# Fitting a minibinder to a chagasin domain protein

How can a small helical protein cover an oily surface without stranding the charges and hydroxyl groups scattered across it? That was the problem posed by this site on a proteinase inhibitor I42 chagasin domain-containing protein from unclassified Lentisphaerota. All structures and binding outcomes here were computed, and none was tested by experiment.

Target sequence: MHSRLFFFILLFASGMIASAKDFSIRVQQEKDNITPGGDIPVRVLMEYPPEYQPCAWLLTAFQPDVPEEFLKALGLMEKLSRAARPEWRYVNFSTTWFPAAERAAKEKRITLRTTEKWPPGDYRIVLRILFRRKVSPSPGTDKYIGSPVSFTIE

Starting binder sequence: SFLLNFLRNDDDDDSDDEIKKIKKAKEKLIKLFEKMKKAKTEEEVEKLFAKGLIELDKVAGKNKMLYLKAAFMLSILMDYVKEQIKKRQ

The 89-residue binder laid its fourth helix across the target's strands, which presented L58, W97, L130 and Y144 along with the charged R128. A neighbouring target helix offered E69, F70 and L74. Each step made substitutions in the template, the best binder so far, and was judged against it.

## 1. K64E

Engineered into the template, K64E was predicted to preserve binding. Both lysine and glutamate only grazed target W97 from helix 4, suggesting that the sign of the charge mattered little. The template was kept.

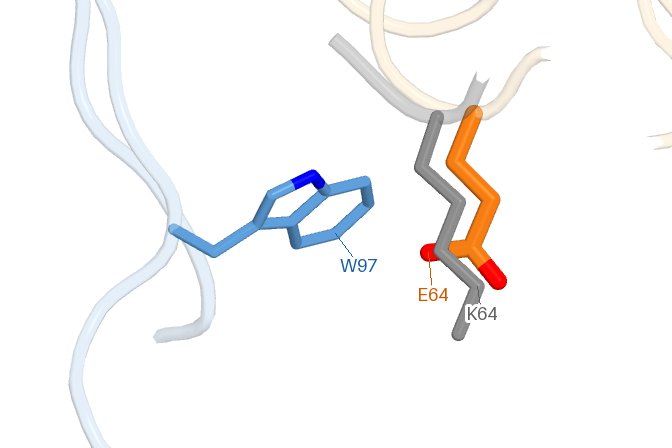
K64E beside target W97, with the old side chain gray, the new one orange and target residues blue. Each close-up shows one of several predicted models, with close polar atoms joined by dashes; the discussion ignores those that don't recur across predictions.

## 2. K64V+F72R

The change was K64V+F72R, and the predicted hold on the target became far looser. No reliable bound arrangement emerged. Binder F72 had sat at the centre of helix 4's interface, against target A56, W57, L58, R128, I129, L130 and Y144. Putting a positive charge in this largely nonpolar patch, near target R128, was the likelier cause, although K64V may have contributed.

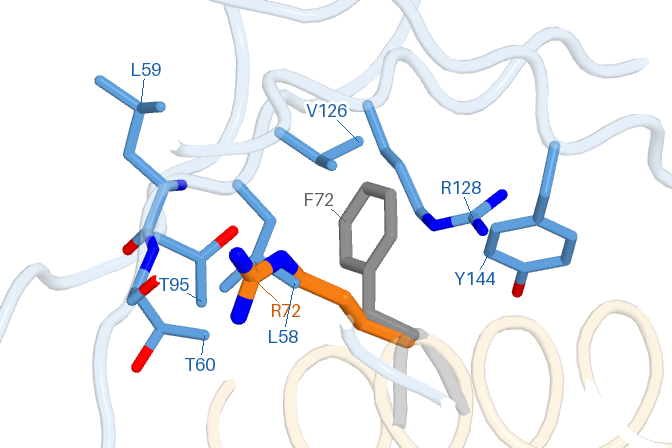
F72R overlaid on the template's pose, with target L58, T60, R128 and Y144.

## 3. K37M

With K37M in the binder, predicted affinity held. The helix 2 lysine had formed a salt bridge with target E69, whereas methionine found no lasting partner. That ion pair apparently added little, as is common when water competes for the charges. The template stayed unchanged.

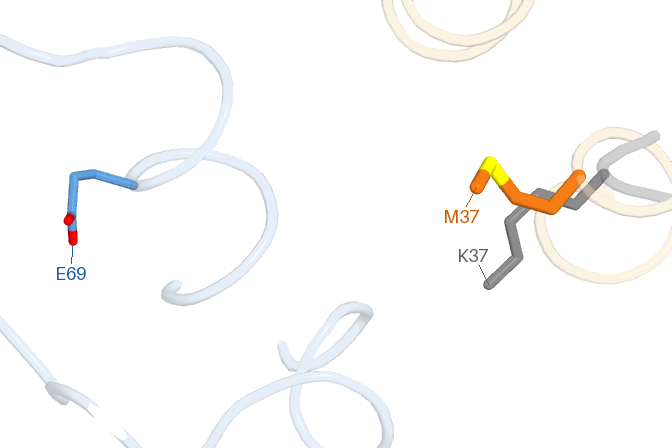
K37M near target E69.

## 4. L48I+L68A

Introduced together, L48I+L68A loosened modelled binding. Binder position 48, in helix 3, had no stable target contact with either side chain. In helix 4, L68 had rested on target A56, T96 and W97, while alanine merely brushed W97. Lost nonpolar contact probably explained the decline, though the substitutions were not separated.

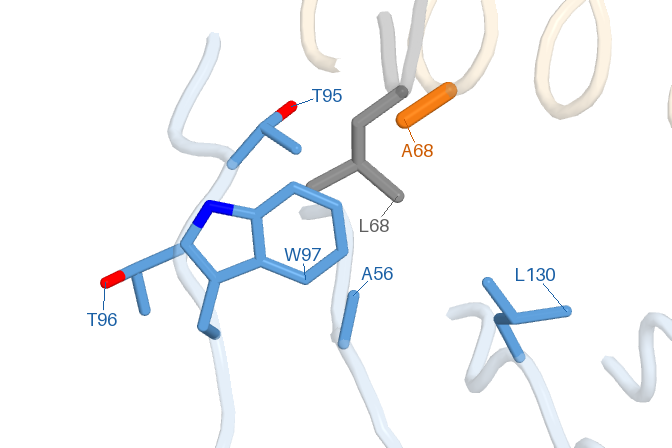
L68A with target A56, T96 and W97.

## 5. K58H+Y80M

After K58H+Y80M, the computed hold was neither tighter nor looser. Binder position 58, in helix 3, stayed off the interface. Late in helix 4, Y80 had leaned on target K72 and A73, and methionine reached target F70 instead. One contact may have offset the other, and the pair was not adopted.

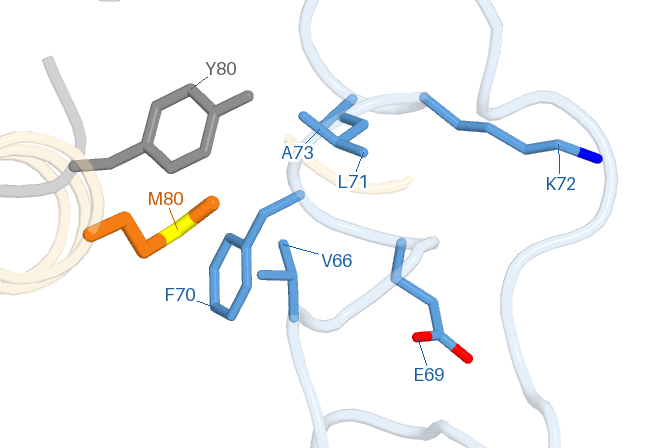
Y80M with target F70, K72 and A73.

## 6. I54L

Putting I54L into helix 3 left expected affinity level. Both isomers lay against target P139, whose ring seemed indifferent to where the side chain branched. The template retained isoleucine.

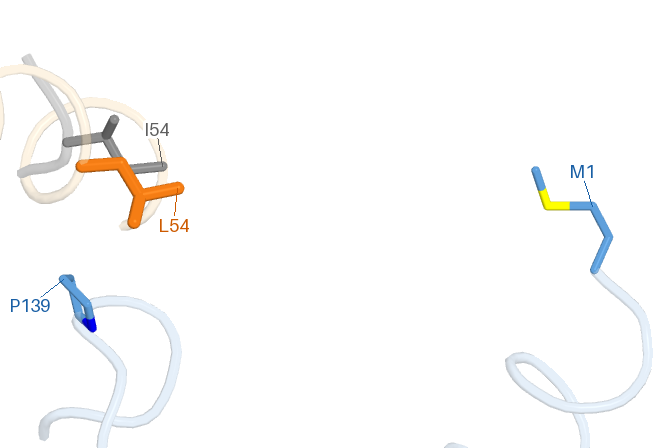
I54L with target M1 and P139.

## 7. A71K

Built into the template, A71K sharply weakened predicted binding. The helix 4 alanine had fitted against target Y144, and the lysine variant had no dependable docked structure. A long, charged side chain probably could not be accommodated so close to that ring.

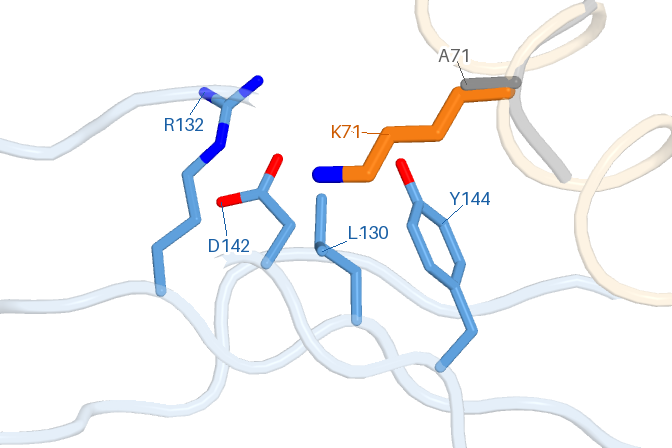
A71K overlaid on the template's pose, with target L130, R132, D142 and Y144.

## 8. L53K

The substitution was L53K, and the modelled grip became much looser. From helix 3, leucine had covered target P139 and Y144; with lysine, the binder could not be placed with confidence. These two rings likely needed a nonpolar partner, since burying an amine means stripping away its water.

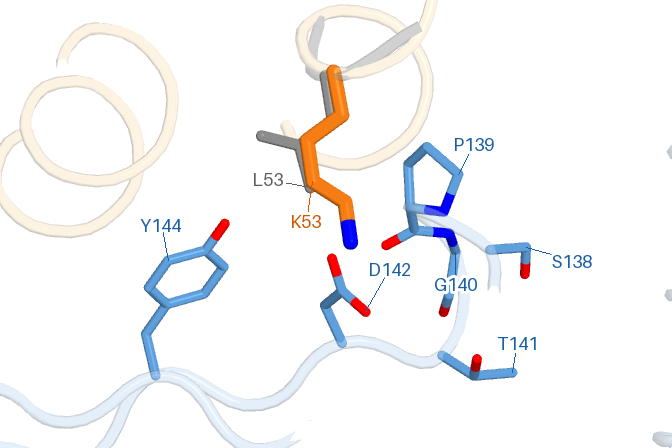
L53K overlaid on the template's pose, with target P139, D142 and Y144.

## 9. L68Y

When L68Y went into the binder, predicted affinity fell. Tyrosine kept target W97, reached L130 and hydrogen-bonded to R132, but gave up leucine's contacts with A56 and T96. Together with step 4, this suggested that a medium aliphatic side chain fitted best, and that a new hydrogen bond need not repay a poorer fit.

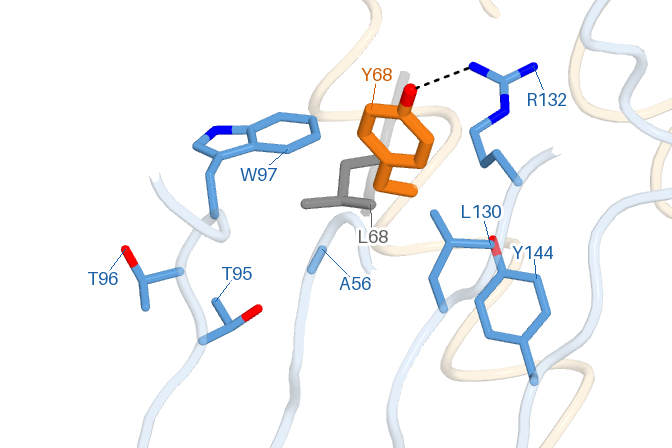
L68Y with target A56, T96, W97, L130 and R132.

## 10. F2H

Placed in the template, F2H preserved computed binding. Phenylalanine, at the start of helix 1, had touched target F62 and V66, whereas histidine made no persistent contact. This nonpolar contact therefore seemed dispensable, and the template remained as it was.

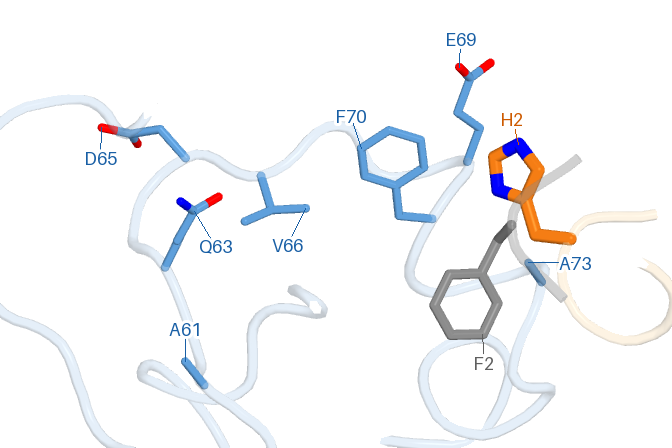
F2H with target D65, V66, E69 and F70.

## 11. L77P

The change was L77P, and the expected hold became far weaker. Leucine had met target F70, and the proline variant yielded no trustworthy complex. Proline lacks the backbone NH that a helix needs, so it probably distorted helix 4 as well as removing that contact.

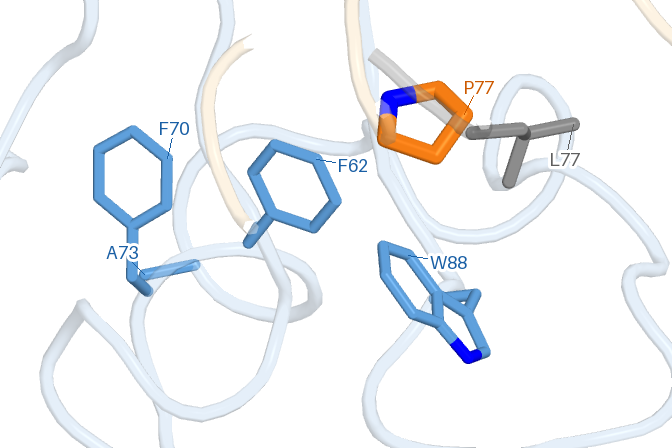
L77P with target F62, F70, A73 and W88.

## 12. A71T

With A71T in the binder, predicted affinity rose greatly. Threonine kept alanine's packing against target Y144 and added a hydrogen bond to it. Elsewhere, binder M73 exchanged target L74 for F93. Unlike lysine, threonine is compact and uncharged, which presumably let it supply a polar partner without crowding the ring. This variant became the template.

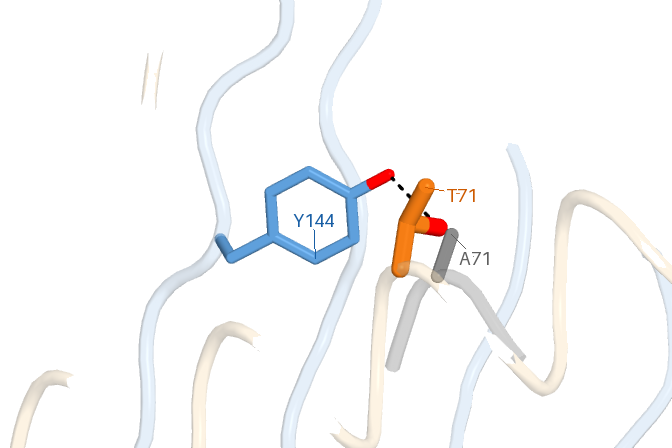
A71T beside target Y144.

## 13. K64L

Engineered into the new template, K64L greatly loosened modelled binding. Binder K64 had by now settled against target W97, but leucine made no lasting contact and the binder shifted position. Glutamate had been tolerated in the earlier template, so this site may have preferred a polar side chain, though the contacts did not explain so large a loss.

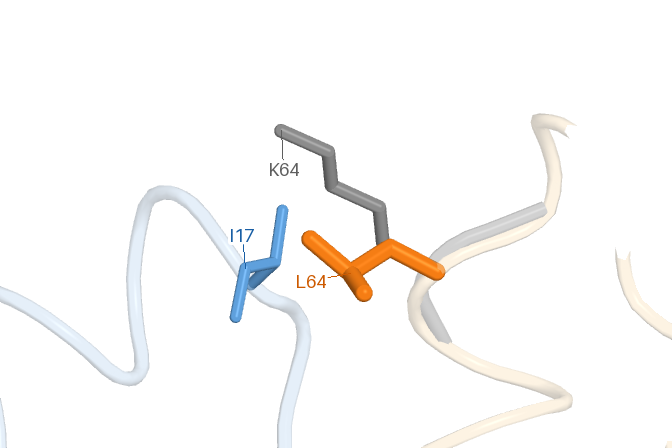
K64L near target I17, with the template overlaid on the variant's pose.

## 14. K37M+S75D

The change was K37M+S75D, and the predicted hold became tighter. In helix 4, aspartate kept serine's contact with target Y144 and added a salt bridge to R128. Binder M37 gave up the bridge to target E69 and lay against L74. The binder also moved, bringing its M73 onto target F70 and its Y80 onto target L71.

K37M alone had been neutral, which pointed toward S75D, but that test used an earlier template and methionine now had a nonpolar partner. Either or both could have helped, and both were carried forward.

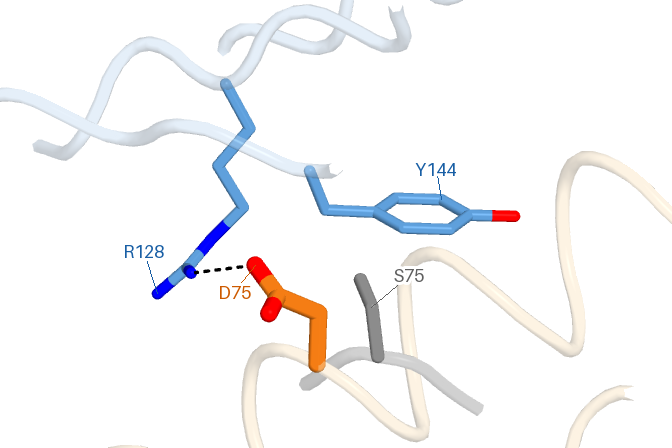
S75D with target R128 and Y144.

## 15. M36L+K62D

When M36L+K62D entered the binder, expected affinity fell steeply, and no credible binding mode remained. Neither binder M36, in helix 2, nor K62, in a loop, had been in regular contact with the target. The contacts thus offered no explanation, although a disturbance of the binder's own fold was possible.

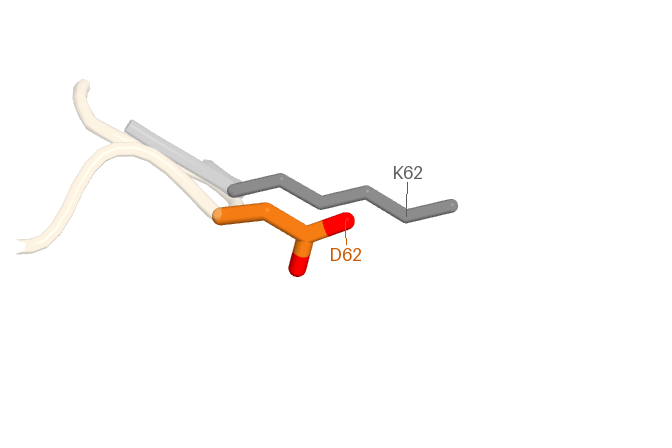
K62D overlaid on the template's pose, with no target residue near enough to draw.

## 16. D57S

Introduced into the template, D57S severely weakened predicted binding. The helix 3 aspartate had rested on target P139, while serine only skimmed target R85 in a displaced complex. Binder M73 and Y80 lost their contacts with target F70 and L71. Aspartate may therefore have helped set the binder's orientation.

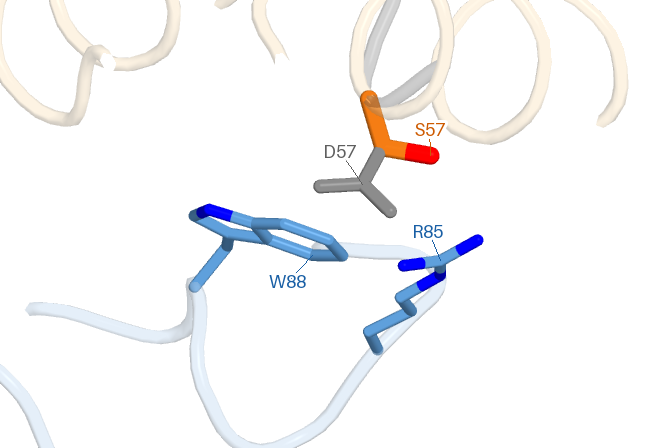
D57S with target R85 and W88, with the template overlaid on the variant's pose.

## What this target wants from a binder

The best design came from step 14 and carried K37M+A71T+S75D. It was predicted to bind far better than the starting design, with a confidently modelled interface.

Final binder sequence: SFLLNFLRNDDDDDSDDEIKKIKKAKEKLIKLFEKMMKAKTEEEVEKLFAKGLIELDKVAGKNKMLYLKATFMLDILMDYVKEQIKKRQ

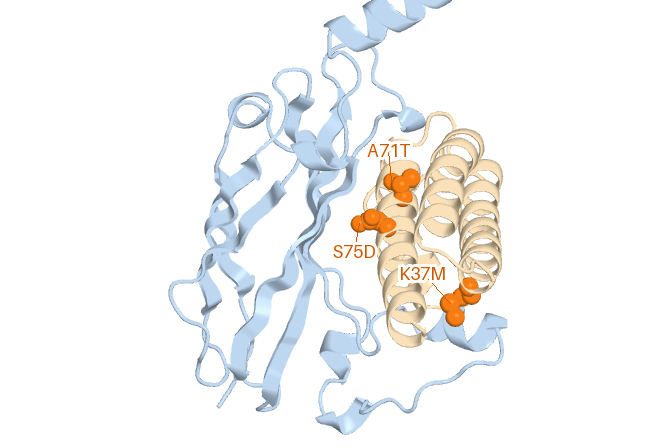
The whole final complex, with the target pale blue, the binder pale orange and the substituted side chains as orange spheres.

The predictions favored a nonpolar core centred on an intact helix 4. Binder F72 supplied a large ring over target A56, L58 and L130, while binder L68 offered a medium aliphatic side chain to target W97. Binder L53 covered target P139 and Y144, and binder L77 and M37 met target F70 and L74.

Around that core, they favored short polar groups with specific partners. The clearest gain came from binder T71, hydrogen-bonded to target Y144. Binder D75 and D79 paired with target R128, and binder D57 was worth keeping beside target P139. Binder positions 2, 54 and 80 appeared more forgiving.

The predictions disfavored positive charge at binder positions 53, 71 and probably 72, proline within helix 4, leucine at 64, and tyrosine or probably alanine at 68. They also cautioned against assuming that residues away from the interface could be changed freely.